# Minibinder design against bacterial cytochrome c

The starting design is a 63-residue minibinder that lays its third and fourth helices against a largely helical patch of a bacterial cytochrome c. All effects on binding described here are computer predictions, as are the structures, and none has been measured.

Target sequence: MKRLLPLLLLLAVAPLNAADHSHEHADAPAMEHRKPITLSAEEKAHIHLEMRLFLAGTQKIVTGIAANDMKLVTAAASSLGMAAAHEVPAGLRARLPLEFKKLGQATHQGFDDLARDADSLADANHALRQLGQVMSNCVSCHAMYRLEARAGGK

Starting binder sequence: MDAYEKVLEMLLNKYDFKTIKDYVKKNGLDPAEVRHFIRDYLVKNGGKDGEDELIEFFFFLIR

Structure prediction before any mutation:
């Protein structure tokens, strides 16, 4: 009776729990040091959309810099500035940690500064340096926080 | 039908972006309000596949 280990390999044991194991990252507990931000599904959707818009807008800025299209750089950056911060519902803003909000404000302000300077200077290298500074806020926030879904007592 | 809702409908039906932008201008719509409608739709509808065009138009419709 040797190594037996018969059984295993049974894909049949598909976990089908309704608890929604889509929480994914829960399987690396010892490695996770980021602070959780507990949000409702709708609140998470607002933050996720903001992240998608930051990424897409950053891609437009990079493309504009590489092509020396400073009108594109100005336009893309201005759409990500402090006016866009107004789109976050006040109730959601009130629930976010102070340091999260400081990084968000610095990010939106940094895009406004980038848009202003791109419009007035049309200097691609200056815009690229400003973009690097703005993105350091992204790096800091993503090193510090993670989003969690709130069950809402349900 | 609200003109802002019409813009969203045109986007979902894959209308050419220049055509949609001309509609925005012709009807005196505020680009910032158009972007607000796009954000609101994406928040409510999950924002998975098929919404890449809405995000592209979000940045196309500048000024």

From binder helix 3, H36 hydrogen-bonds to target E87, R39 forms a salt bridge with target E50, and L42 and V43 rest on target L49 and H46, respectively. From helix 4, I55, F58 and F59 gather around target L53, and I62 touches target A75. Binder D52 and E56 pair with target R52 and K60.

Each step mutates the current lead, initially this design, and is compared with it.

## Step 1: R39Y and V43K

Together, R39Y and V43K give a large predicted loss. On binder helix 3, Y39 still hydrogen-bonds to target E50 but lacks the charge for a salt bridge. K43 only grazes target H46 and L49, and binder H36 loses its hydrogen bond to target E87. Either mutation could be responsible, and neither is kept.

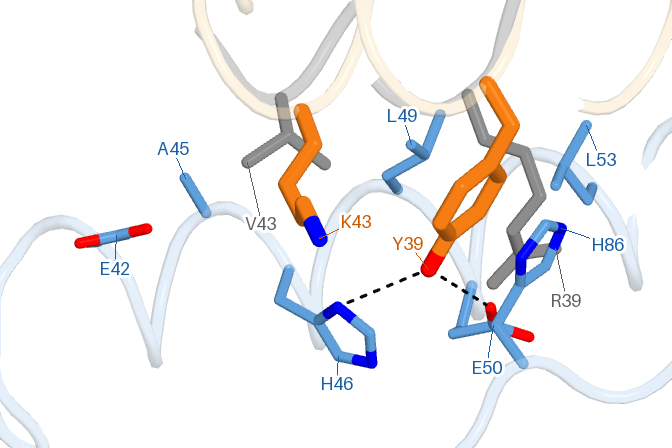
R39Y and V43K near target H46, L49 and E50, with old side chains in gray, new ones in orange and target residues in blue. Throughout, dashed lines are the polar contacts of just the one model drawn; a bond that most other predictions lack is treated as absent in the text.

## Step 2: F59N

With F59N, predicted affinity falls sharply. The phenylalanine on binder helix 4 covers target L53, A56, G57, K60, S79 and L80, whereas the asparagine variant cannot be placed reliably on the target. A small polar amide is probably a poor substitute for a ring on this mostly nonpolar surface. F59 stays.

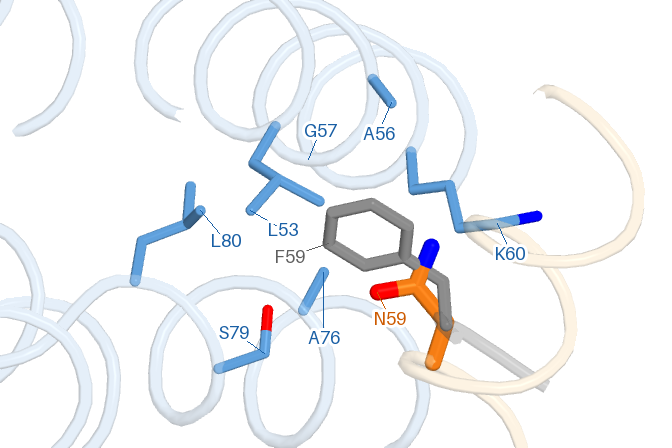
F59N with target L53, A56, G57, K60, S79 and L80.

## Step 3: I62V

I62V is predicted to improve binding and becomes the current lead. Near the end of binder helix 4, valine touches target A75 just as isoleucine does. The slightly smaller side chain may fit more comfortably, though the contacts show no clear cause.

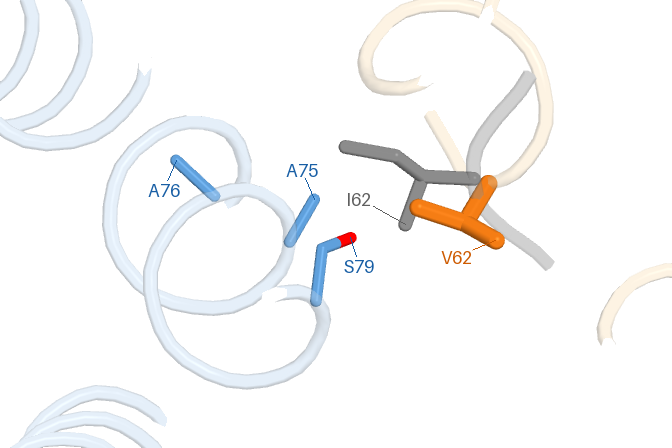
I62V beside target A75, A76 and S79.

## Step 4: R35N, R39L and E56R

The combination of R35N, R39L and E56R ranks far lower and is dropped. No dependable binding pose emerges. Binder R35 has little contact to lose, but the other mutations remove the partners of target E50 and K60, and R56 would put a positive charge near that lysine. Disrupted charge pairing is a plausible cause, though the individual effects cannot be separated.

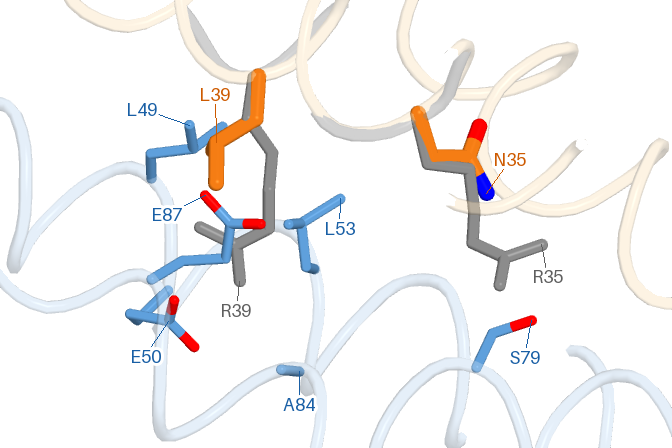
R39L and R35N, laid onto the earlier design's pose, near target E50, L53, S79 and E87.

## Step 5: V43K

Predicted affinity is essentially unchanged by V43K alone. The lysine keeps valine's contact with target H46, adds target A45 and forms a salt bridge with target E42. Binder R35 also gains a hydrogen bond to target S79. These additions may only offset the cost of ordering a flexible, charged side chain, and the current lead keeps V43.

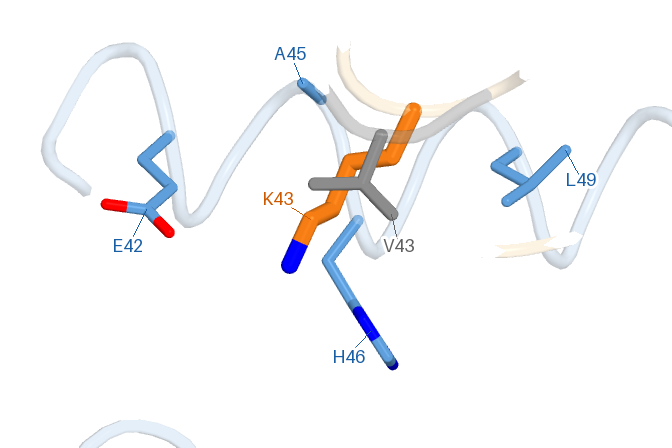
V43K near target E42, A45 and H46.

## Step 6: R39F

R39F lowers predicted affinity and is not kept. Like arginine, the ring lies against target L49 and L53, and it also reaches target H46 and H86. However, the salt bridge to target E50 and the contact with target E87 disappear, suggesting that nonpolar packing cannot replace a positive charge near these acids.

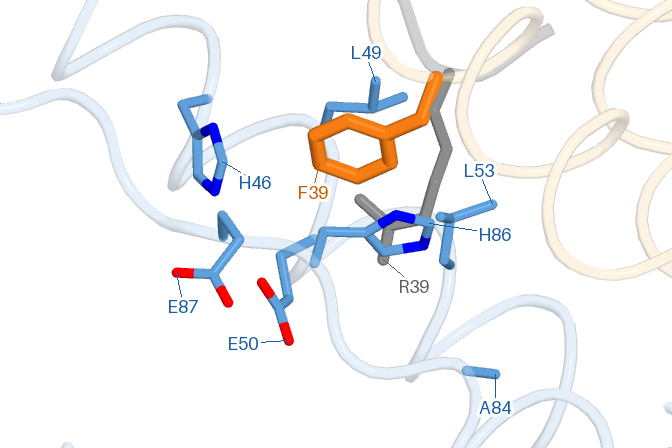
R39F among target H46, L49, E50, L53, H86 and E87.

## Step 7: R39Y, E51W and V62Y

Introducing R39Y, E51W and V62Y gives a predicted loss. Binder Y39 hydrogen-bonds to the target backbone instead of pairing with E50, and W51 trades a salt bridge with target R52 for packing against it and L49. Binder Y62 spreads from target A75 onto S78 and S79.

Elsewhere, binder R35 gains a salt bridge to target E87, while binder H36 loses its hydrogen bond there and L42 leaves target L49. The added aromatic surface apparently does not cover the losses, and all three mutations are discarded.

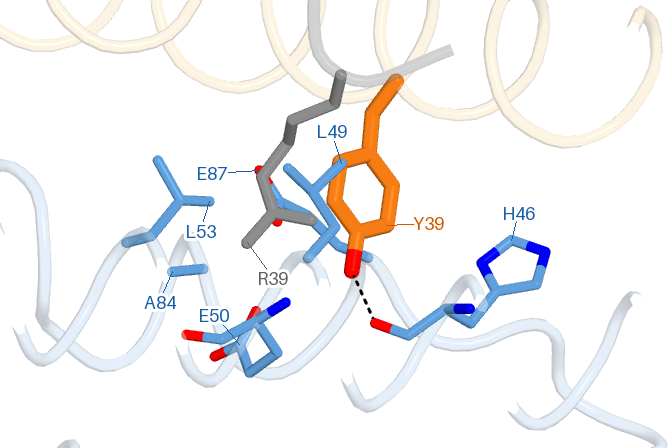
R39Y near target H46, L49, E50 and E87.

## Step 8: F58Y

Predicted affinity rises with F58Y, which joins the current lead. Both rings sit against target L53 from binder helix 4, and the only contact change is that binder R39 leaves L53. The hydroxyl may suit the polar surroundings near target S79, but no new hydrogen bond appears to explain the gain.

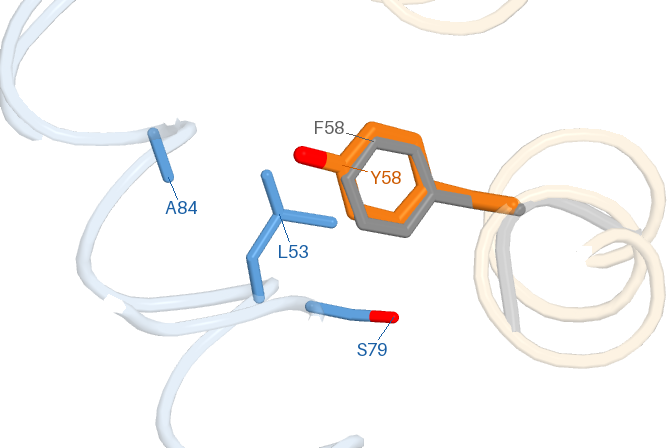
F58Y beside target L53, S79 and A84.

## Step 9: E51W

E51W ranks level with the current lead and is not adopted. On binder helix 4, a salt bridge to target R52 gives way to tryptophan packing against the same residue, and binder R35 picks up a hydrogen bond to target S79. Arginine can partner either an acid or an aromatic ring, so this may be an even exchange.

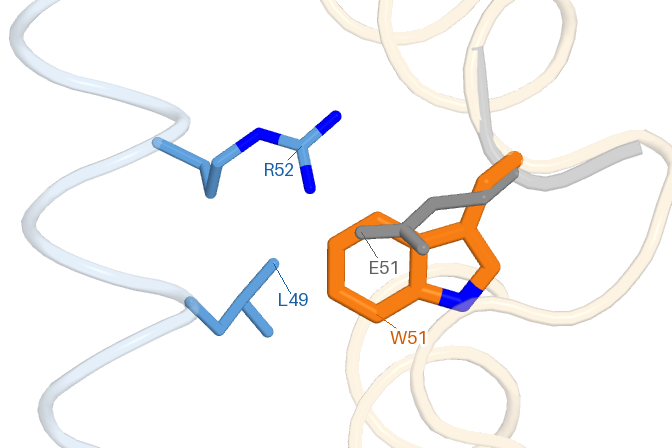
E51W near target L49 and R52.

## Step 10: F59Q

F59Q is predicted to impair binding. The glutamine hydrogen-bonds to the backbone of target L53 and still touches L53 and S79, but it gives up target A56, G57, K60, A76 and L80. Along with step 2, this suggests that the site needs broad hydrophobic coverage more than a polar bond. F59 is retained.

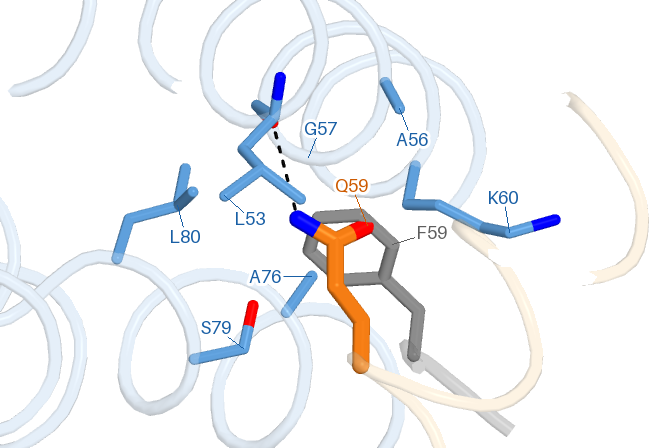
F59Q with target L53, A56, G57, A76, S79 and L80.

## Step 11: E56R, Y58Q and F59L

A large predicted loss follows E56R, Y58Q and F59L, and the set is dropped. The model finds no convincing placement for the binder. Helix 4 loses both rings that lie on target L53, along with the acid that pairs with target K60. Leucine keeps position 59 hydrophobic, but its own effect cannot be judged in this company.

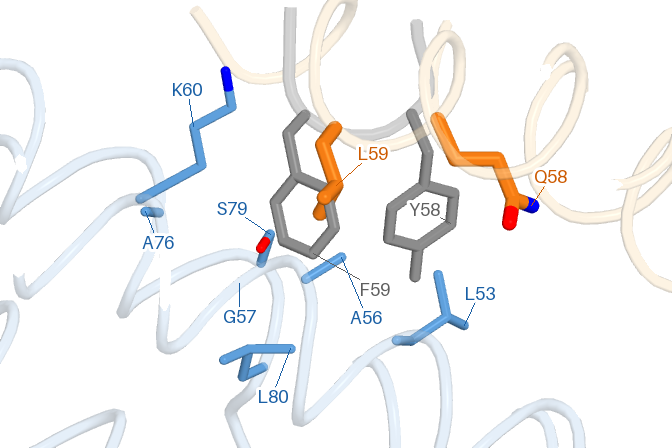
F59L and Y58Q near target L53, A56, K60, S79 and L80.

## Step 12: Y58L

Predicted affinity decreases with Y58L, so tyrosine stays. Where the ring rests firmly on target L53, leucine only brushes L53 and S79, and binder H36 also stops packing against target E87. Hydrophobicity alone seems insufficient at position 58, perhaps because leucine lacks the ring's reach and flat face.

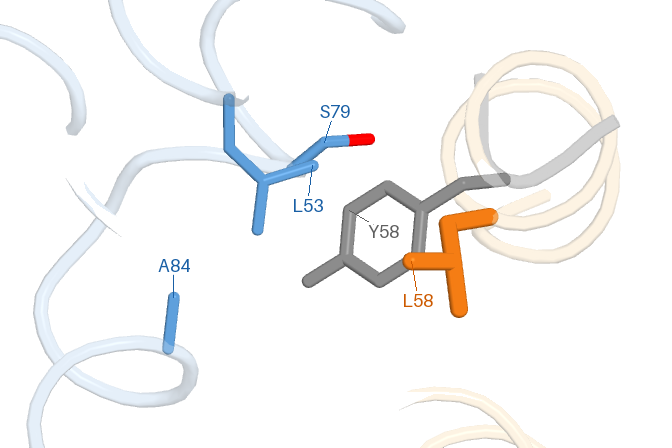
Y58L beside target L53, S79 and A84.

## Step 13: I55Y

I55Y ranks lower and is set aside. On binder helix 4, tyrosine keeps isoleucine's packing against target R52 and L53, extends to target L49 and hydrogen-bonds to R52. These richer contacts do not explain the result, though the rigid ring may be awkward to accommodate.

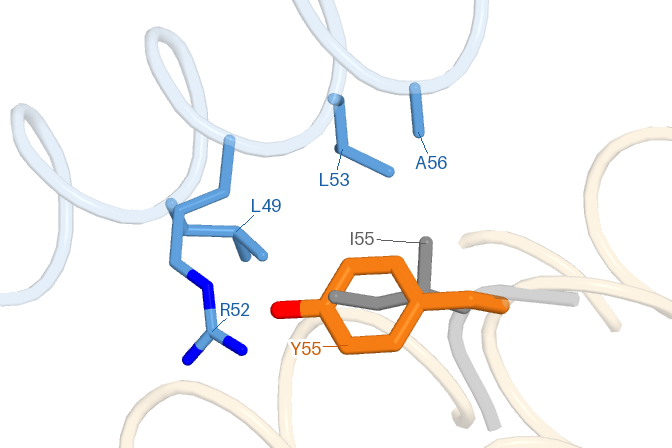
I55Y among target L49, R52 and L53.

## Step 14: L42Y, E56D and Y58H

With L42Y, E56D and Y58H, predicted affinity falls. Binder Y42 stays on target L49, and H58 stays on target L53 while adding a hydrogen bond to S79. However, binder D56 makes no lasting contact with target K60, F59 slips off target L53 and S79, and H36 loses its hydrogen bond to target E87. The loosening of these contacts may outweigh new ones elsewhere, but no single mutation can be blamed. None is carried forward.

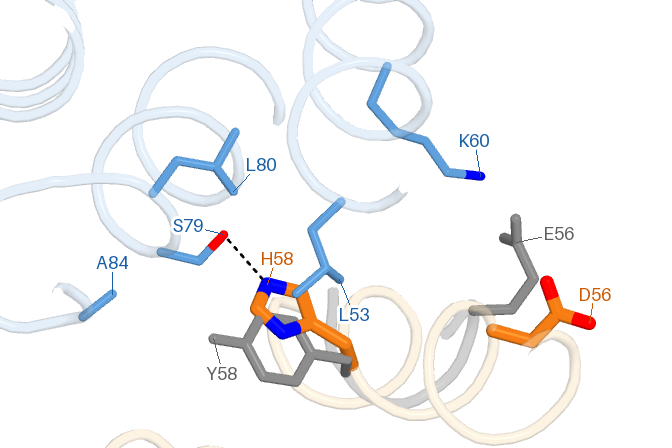
Y58H and E56D near target L53, K60 and S79.

## Step 15: Y58Q

On its own, Y58Q produces a predicted loss. Glutamine makes only glancing contact with target L53, much like leucine in step 12. Since both a polar and a nonpolar replacement rank lower, the aromatic ring is probably what matters, and Y58 remains.

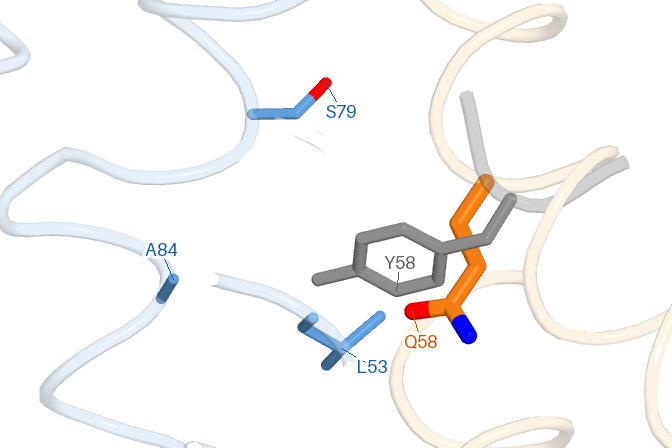
Y58Q beside target L53, S79 and A84.

## Step 16: R35Q, V62A and R63E

R35Q, V62A and R63E together give a predicted gain, and the variant becomes the current lead. On binder helix 3, Q35 hydrogen-bonds to target S79, where arginine has no steady partner. A62 still touches target A75 despite its smaller size, and E63, at the binder's tail, adds A75 to its contact with target L72. A closer fit at this end, or reduced positive charge, may help, but the credit belongs to the set.

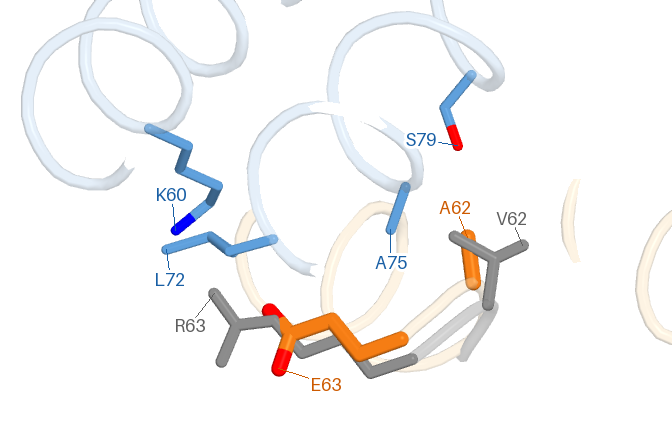
R63E and V62A near target K60, L72 and A75.

## Step 17: V43K

In this background, V43K is predicted to impair binding. Lysine again lies against target A45 and H46, but the salt bridge to target E42 seen in step 5 is absent. Without that partner, its charge may cost more than the extra packing returns. V43 is kept.

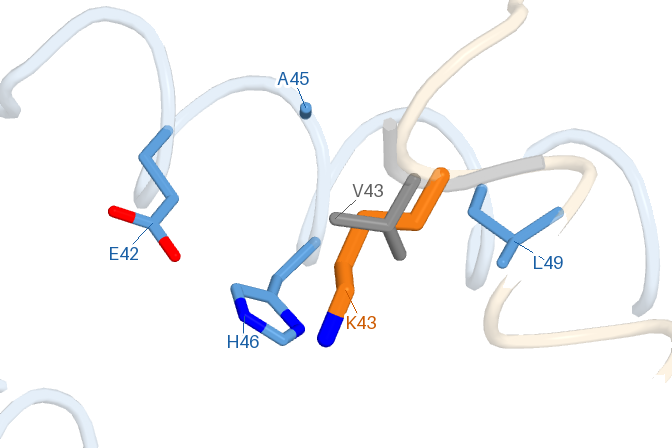
V43K with target E42, A45, H46 and L49.

## Step 18: H36R, R39Y and V43K

Predicted affinity decreases when H36R, R39Y and V43K are combined. Binder R36 gives up histidine's hydrogen bond to target E87 and only skims H86. Y39 packs widely and hydrogen-bonds to target H46 and E50, but the salt bridge is gone, and K43 again touches target A45 and H46 without a charged partner. Weaker engagement of the target's acids is a likely contributor, and the current lead stands.

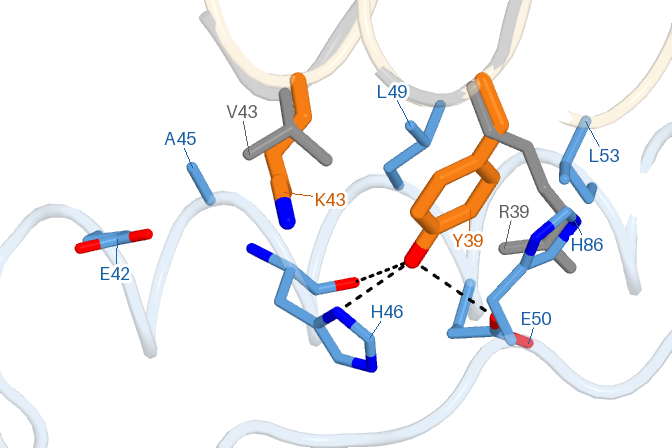
R39Y and V43K near target A45, H46, L49, E50 and L53.

## Step 19: I55R and E56D

The pair I55R and E56D ranks higher and is adopted. Binder R55 rests on target A56 in place of R52 and L53, while D56 holds the salt bridge to target K60, unlike in step 14. Binder Y58 gains a hydrogen bond to the backbone of target S79 and V43 reaches target L49, although binder D52 loses its salt bridge to target R52. A small resettling of the interface could explain the predicted gain, which cannot be assigned to either mutation alone.

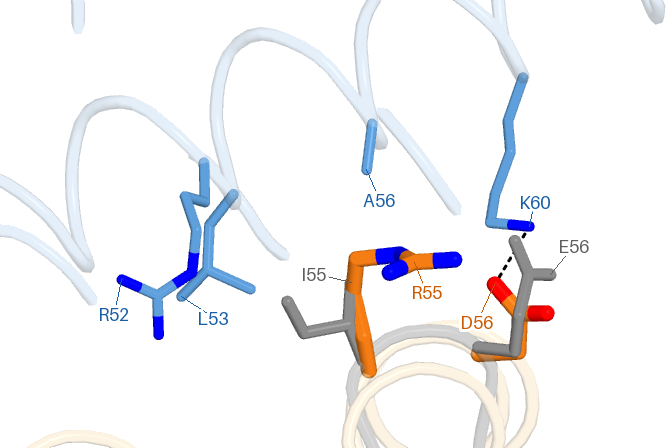
I55R and E56D near target R52, L53, A56 and K60.

## The final design

The design from step 19 is the best overall. It carries R35Q, I55R, E56D, F58Y, I62A and R63E, ranks far higher than the start and has a confidently predicted interface.

Final binder sequence: MDAYEKVLEMLLNKYDFKTIKDYVKKNGLDPAEVQHFIRDYLVKNGGKDGEDELRDFYFFLAE

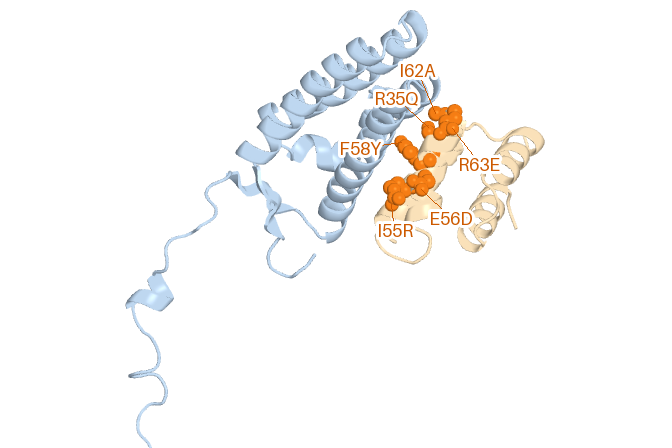
The whole final complex, with the target in pale blue, the binder in pale orange and side chains that differ from the start as orange spheres.

## What the target wants from a binder

The predictions favor an aromatic center on binder helix 4: phenylalanine at 59 to cover the target surface between L53 and L80, and tyrosine at 58 against target L53. Around it, they favor arginine at binder position 39 for target E50 and an acid at 56 for target K60. The best design also keeps binder H36 on target E87, and hydrophobic L42 and V43 by target L49. A small side chain suits binder position 62, opposite target A75, while Q35, R55, D56, A62 and E63 are supported only in combination.

The changes to avoid are polar amides at binder position 59, loss of the ring at 58, uncharged replacements at 39 and tyrosine at 55. Lysine at 43 is neutral at best. Extra contacts alone are a poor guide to predicted affinity, especially when they displace a salt bridge or loosen the aromatic center.